The target is an Archease domain-containing protein.

Target sequence: MADFELIEHTADIGVRVYGKDLPELFKNSAIALFSLITDFKPQPKKEQRIKLHTQTWEDLLVTWLNELVSNFFTREFLPHSYKIIIHENKEKELDAIVKGEDFSPYKKKINLEVKAATYHNLKIERDERGVKAEIIFDV

Starting nanobody binder, numbered sequentially along the chain: DVQLQESGGGLVQAGGSLRLSCAASGSTGLPIYRGWWRQAPGKEREFVARILVKGNTELADSVKGRFTISIDSAENTLALQMNRLKPEDTAVYYCFARYSGDYWGQGTQVTVSS

Here is the predicted structure of the unmutated complex.
Amino acid sequence: MADFELIEHTADIGVRVYGKDLPELFKNSAIALFSLITDFKPQPKKEQRIKLHTQTWEDLLVTWLNELVSNFFTREFLPHSYKIIIHENKEKELDAIVKGEDFSPYKKKINLEVKAATYHNLKIERDERGVKAEIIFDV
Amino acid sequence: DVQLQESGGGLVQAGGSLRLSCAASGSTGLPIYRGWWRQAPGKEREFVARILVKGNTELADSVKGRFTISIDSAENTLALQMNRLKPEDTAVYYCFARYSGDYWGQGTQVTVSS
Repeated sequence: MADFELIEHTADIGVRVYGKDLPELFKNSAIALFSLITDFKPQPKKEQRIKLHTQTWEDLLVTWLNELVSNFFTREFLPHSYKIIIHENKEKELDAIVKGEDFSPYKKKINLEVKAATYHNLKIERDERGVKAEIIFDV
Repeated sequence: DVQLQESGGGLVQAGGSLRLSCAASGSTGLPIYRGWWRQAPGKEREFVARILVKGNTELADSVKGRFTISIDSAENTLALQMNRLKPEDTAVYYCFARYSGDYWGQGTQVTVSS
């Protein structure tokens, strides 16, 4: 099963993302995001830790993706790989180690500038095979 | 799995034109981009042209002004219009599409005689 597929949308770009569980869905969402942005294949030279907590799973996903967008455009960090732990206490929580390398989107060519992941029609759906979500990116 | 099939290659005189086509099957979505690469004898495969999902196009400097890339959405085919062909355009031309993974066609020979 493909990790993600582009879907038709008007002026923005949507992806349908799949995972066996939430950590894989979040990982594959990040992979989709950076596949849209660049062909460059980074090496795992540096790492960043991301900790997030939100009220809903959909909020967690959007916040996760927007943290990655921010890190790419403001801190010039391009992810290679992800180790993601997701759990629920009072809130929905994500703890991730992201490995990657420095990559300047201002000095190197990128395919697409993604401004943000949006909440538009966002819903994480579960079935017998796992989880999926359709994510619309503002571009 | 996506399958790509090229057509339209052949032998043509210098200064002539050819139109390559690439049909995609087996896809459930849109490619991030699709395009054409070529490989001349004894050389590495090189970029020719691509069109991204938002519709913008990019061409290699060596073919700008001579080649045009387009999509026929009714037939879901990628096309490369090659005008004012030169002997140095002789190569196997490969269709390429990037979805979540990368897909290549088997290639079509273009031969430009002087």

All structures and outcomes here are computed predictions, plausible but never measured.

What happens on mutating the binder's leucine 30 to tryptophan, arginine 98 to asparagine and serine 100 to tyrosine? In CDR1, Leu30 pairs backbones with target Leu6 and touches Glu8; in CDR3, Arg98 salt-bridges target Asp39 and Ser100 touches Phe4. Predicted binding is weaker, with no reliable pose. Losing the salt bridge may matter, but no single mutation can be blamed.

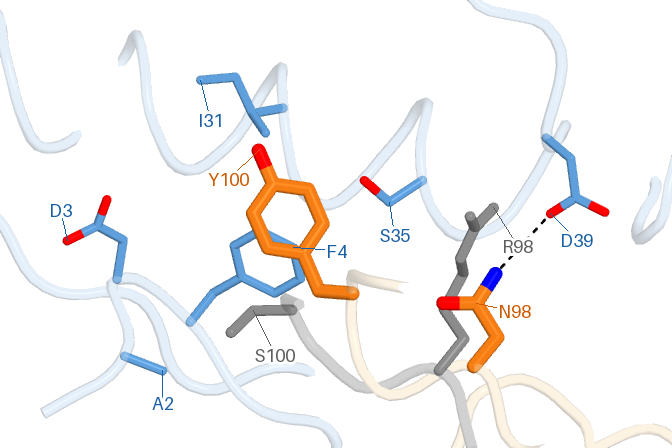
Serine 100 to tyrosine and arginine 98 to asparagine near target Phe4 and Asp39, with old side chains gray, new ones orange and target residues blue. The close-ups each come from a single predicted structure, whose polar contacts are dashed; some don't hold up in repeat predictions, and the text doesn't count them.

What about serine 100 to glutamate alone, beside target Phe4? This is expected to hurt. The binder's placement becomes uncertain, perhaps because a negative charge suits neither that ring nor the target's nearby Asp3.

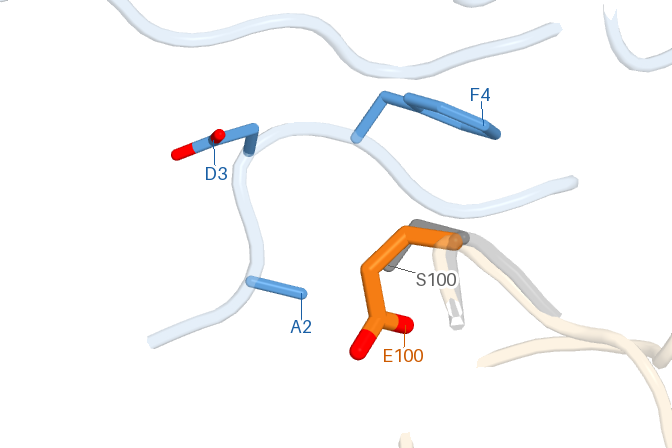
Serine 100 to glutamate near target Asp3 and Phe4.

How do leucine 30 to phenylalanine, isoleucine 32 to threonine and arginine 50 to asparagine fare together? Leu30 lies along target Leu6 and Glu8, and Ile32 against target Phe4, Leu6, Ser35 and Leu36. Arg50, in CDR2, salt-bridges target Asp39 and hydrogen-bonds to Asn111. The trio comes out behind in the prediction, without a settled pose. Reduced hydrophobic packing and a lost charge are both possible causes.

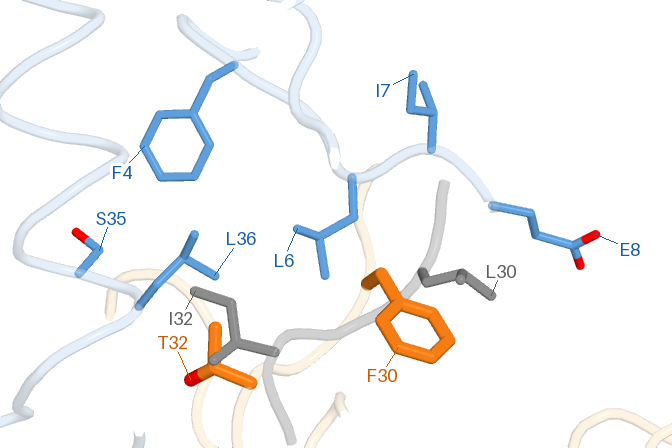
Isoleucine 32 to threonine and leucine 30 to phenylalanine near target Phe4, Leu6, Glu8 and Leu36.

Arg50 also sits near a like charge, target Lys109, so what does arginine 50 to glutamate do? Predicted binding weakens, and no clear pose emerges. Any attraction to Lys109 is probably outweighed by losing arginine's bonds and facing Asp39 with another acid.

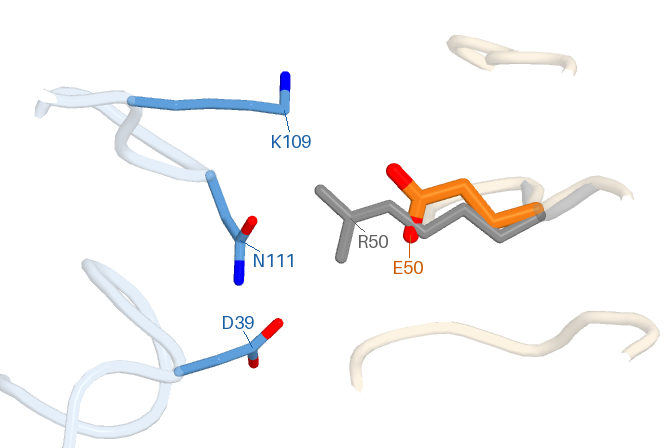
Arginine 50 to glutamate, laid onto the earlier pose, near target Asp39, Lys109 and Asn111.

What follows from serine 100 to phenylalanine, next to target Phe4? Predicted binding is stronger, making this the best design so far. The ring packs against target Phe4, Glu5, Leu6, Val15, Ala32, Ser35 and Leu36, apparently filling a largely hydrophobic pocket between strands and helix. The binder shifts: its Tyr33 reaches target Asn111, while its Thr28 and Leu30 let go of target Glu5, Leu6 and Glu8.

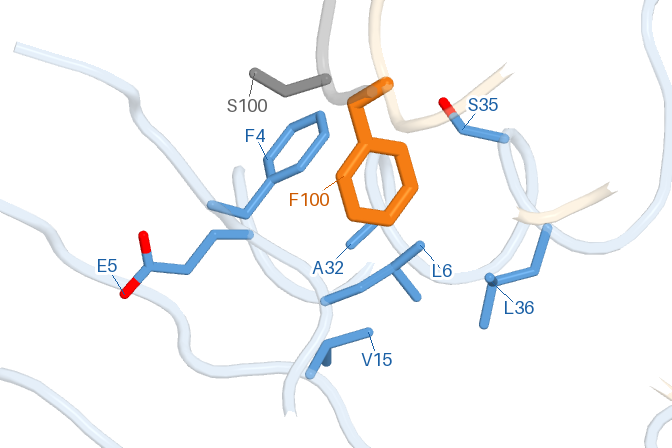
Serine 100 to phenylalanine among target Phe4, Leu6, Val15 and Leu36.

With Phe100 in place, what is the effect of isoleucine 32 to tryptophan, where the binder rests on target Leu36? The variant falls far behind in the prediction and cannot be placed reliably. Tryptophan may be too bulky beside the helix.

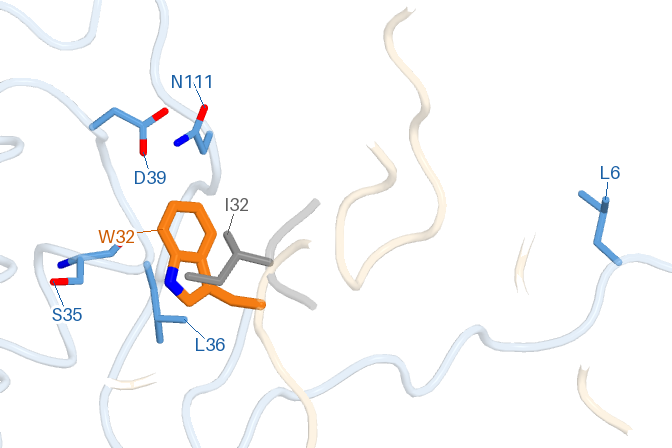
Isoleucine 32 to tryptophan near target Ser35, Leu36 and Asn111.

What comes of lysine 54 to histidine, glutamate 58 to isoleucine and arginine 98 to tyrosine? Lys54 touches target Leu112 and Val139, while Glu58 and Arg98 salt-bridge target Lys109 and Asp39, respectively. Predicted binding is much weaker, with no convincing pose. Removing those charge pairs is a plausible cause, though the mutations cannot be separated.

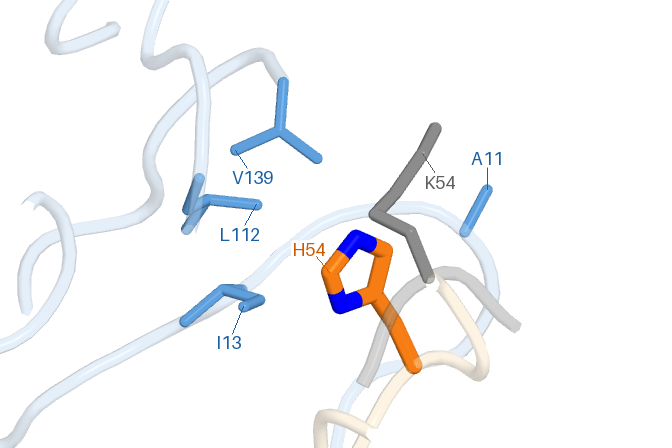
Lysine 54 to histidine near target Ile13, Leu112 and Val139.

How does arginine 50 to tyrosine fare, given that Arg50 now hydrogen-bonds to target Asn111 and remains near Lys109? It is expected to hurt greatly. The pose is left unresolved, perhaps because a rigid ring cannot mimic arginine's flexible reach.

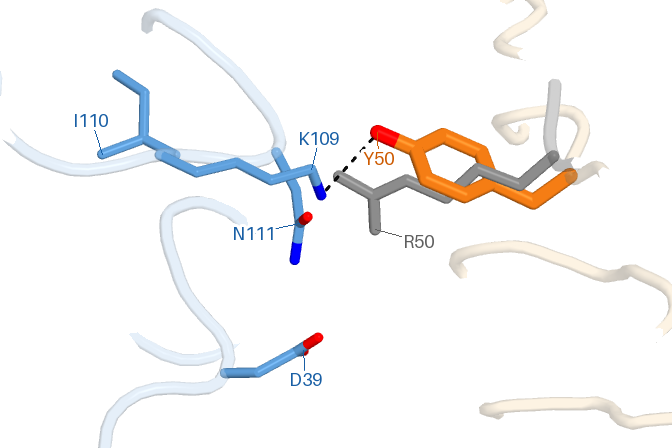
Arginine 50 to tyrosine near target Asp39, Lys109 and Asn111.

What if the binder takes leucine 52 to proline, valine 53 to leucine and phenylalanine 100 to serine? Leu52 touches target Asn111, Val53 touches target Ile13, and Phe100 occupies the pocket. This set comes out far behind in the prediction, lacking a dependable pose. Emptying the pocket probably contributes, and proline may distort CDR2.

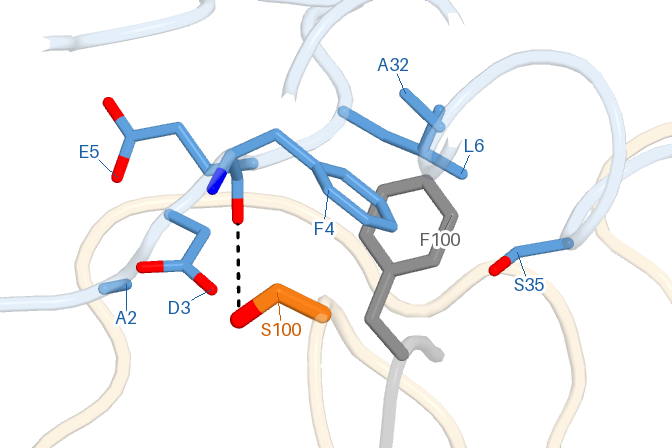
Phenylalanine 100 to serine near target Phe4, Leu6 and Ala32.

And tyrosine 33 to arginine, leucine 52 to proline and tyrosine 99 to phenylalanine? Tyr33 hydrogen-bonds to target Asp39 and, like Leu52, touches target Asn111; Tyr99 only grazes target Leu6. Predicted binding is far weaker, and the binder finds no definite position. Proline or the loss of the Tyr33 ring could be responsible.

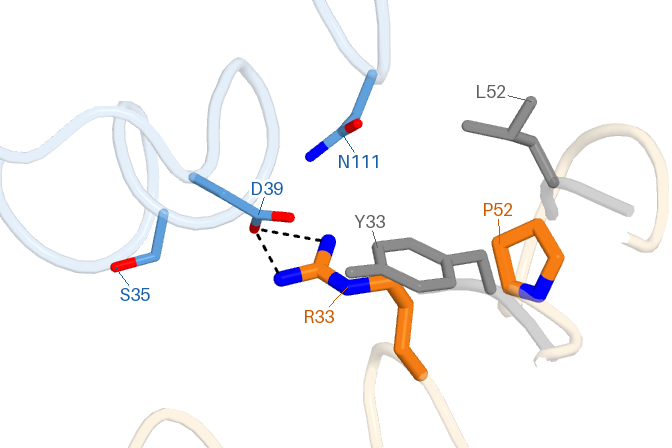
Tyrosine 33 to arginine and leucine 52 to proline near target Asp39 and Asn111.

What does glycine 29 to serine do, at a CDR1 position with no lasting target contact? It is expected to help, and joins Phe100 in the best design so far. Ser29 packs on target Leu6, and the binder's Lys54 gains a hydrogen bond to the backbone of target Val139. Serine may steady the loop while adding a little contact surface.

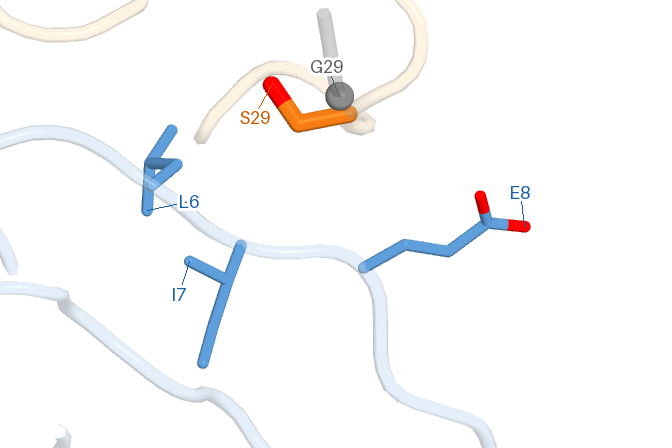
Glycine 29 to serine near target Leu6, Ile7 and Glu8.

How does leucine 52 to arginine turn out, against target Asn111? The prediction puts it far behind, with no trustworthy pose. Possibly the added positive charge is unwelcome near the binder's Arg50 and Lys54 and the target's Lys109.

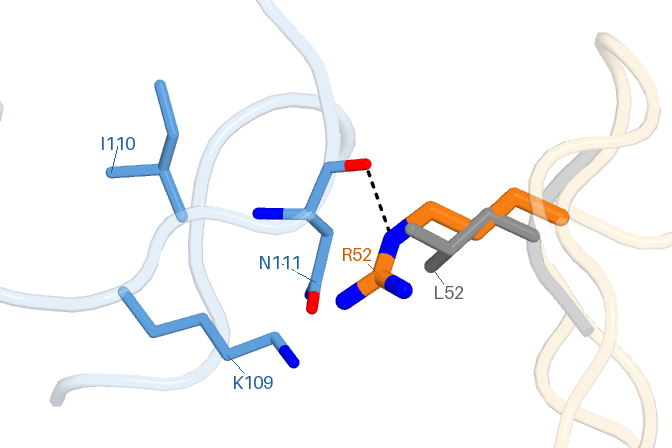
Leucine 52 to arginine near target Lys109, Ile110 and Asn111.

What about tyrosine 33 to phenylalanine, where Tyr33 packs on target Asp39 and Asn111 and hydrogen-bonds to the former? Predicted binding is much weaker, and the pose becomes doubtful. Only the hydroxyl is removed, suggesting that its hydrogen bond matters in this design.

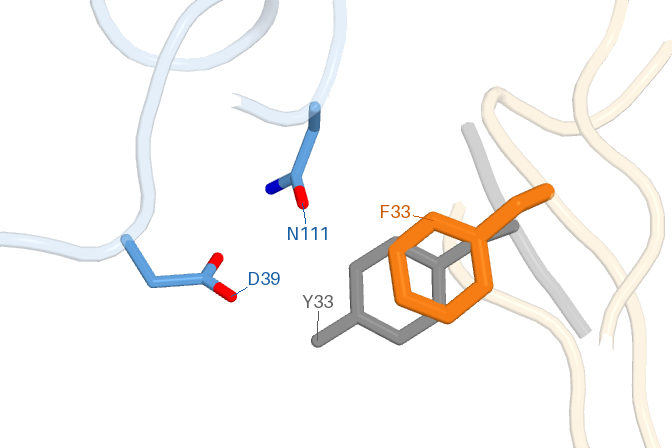
Tyrosine 33 to phenylalanine near target Asp39 and Asn111.

What results from leucine 52 to arginine, lysine 54 to glutamate and arginine 98 to lysine together? Leu52 touches target Asn111, Lys54 contacts target Leu112 and Val139, and Arg98 salt-bridges target Asp39. The combination comes out ahead in the prediction, and all three mutations enter the best design so far.

Arg52 hydrogen-bonds to the backbone of target Ile110 and Asn111, Glu54 touches Val139, and Lys98 keeps the salt bridge. The binder's Thr28 gains hydrogen bonds to target His9, while its Tyr33 releases Asp39 and its Arg50 loses the bond to Asn111. Since Arg52 alone fared poorly, Glu54 may balance its charge, but this round isolates no mutation.

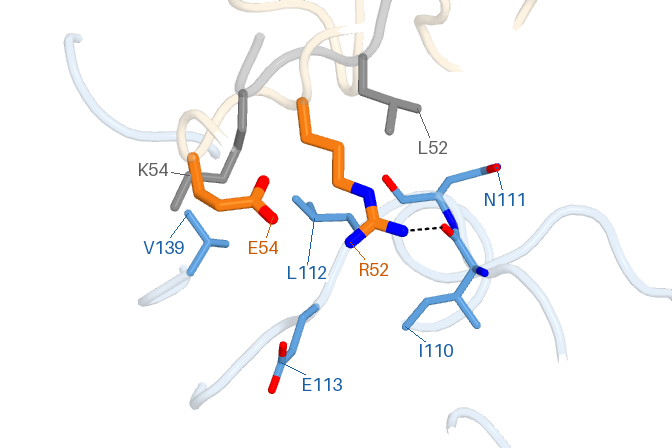
Lysine 54 to glutamate and leucine 52 to arginine near target Ile110, Asn111 and Val139.

How does arginine 50 to phenylalanine fare, with Arg50 now hydrogen-bonded to the backbone of target Ile110? It is expected to hurt badly, leaving no credible pose. Phenylalanine's side chain cannot make that bond, and the other replacements tried here likewise suggest a need for arginine's long, positive side chain.

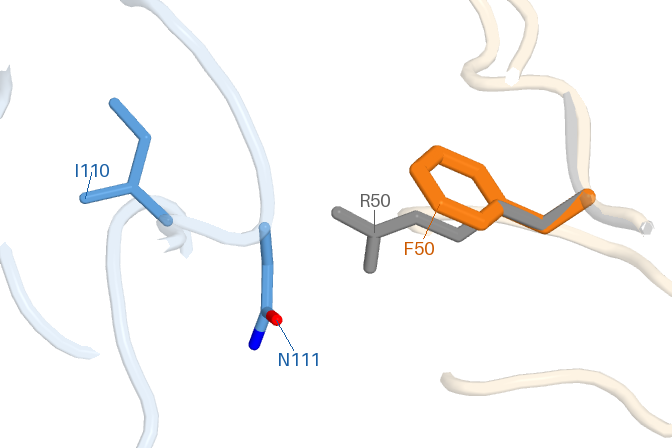
Arginine 50 to phenylalanine, laid onto the earlier pose, near target Ile110 and Asn111.

The best design overall carries Ser29, Arg52, Glu54, Lys98 and Phe100. Its predicted binding is far stronger than the starting binder's, with moderate confidence in the modelled interface.

Final sequence: DVQLQESGGGLVQAGGSLRLSCAASGSTSLPIYRGWWRQAPGKEREFVARIRVEGNTELADSVKGRFTISIDSAENTLALQMNRLKPEDTAVYYCFAKYFGDYWGQGTQVTVSS

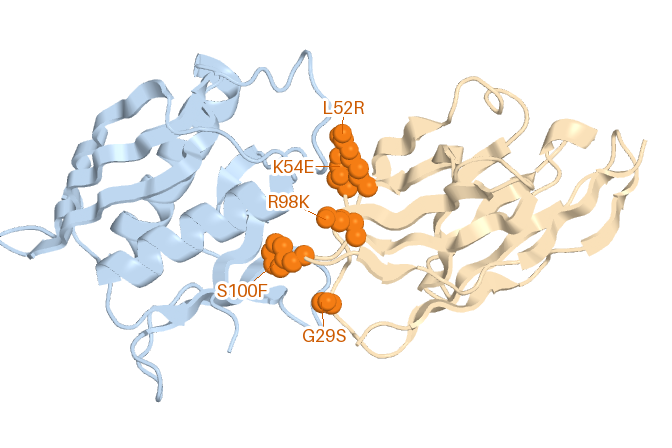
The final complex, with the target pale blue, the binder pale orange and side chains differing from the start as orange spheres.

Against this target, the predictions favor phenylalanine at binder position 100, in the pocket lined by target Phe4, Leu6, Val15 and Leu36, and a compact hydrophobic residue at 32 against Leu36. They favor arginines at binder positions 50 and 52 bonding to the target backbone around Ile110, the latter only when accompanied by Glu54 and Lys98. The favored design also pairs a positive residue at 98 with target Asp39 and an acid at 58 with target Lys109. Its small polar Thr28 and Ser29 meet target His9 and Leu6, and its Tyr33 rests on target Asn111.

The predictions argue against glutamate at binder position 100, tryptophan at 32, phenylalanine at 33 and every replacement tried for Arg50. Proline at 52 and uncharged residues at 58 or 98 also look unfavorable, though they were tried only in combinations.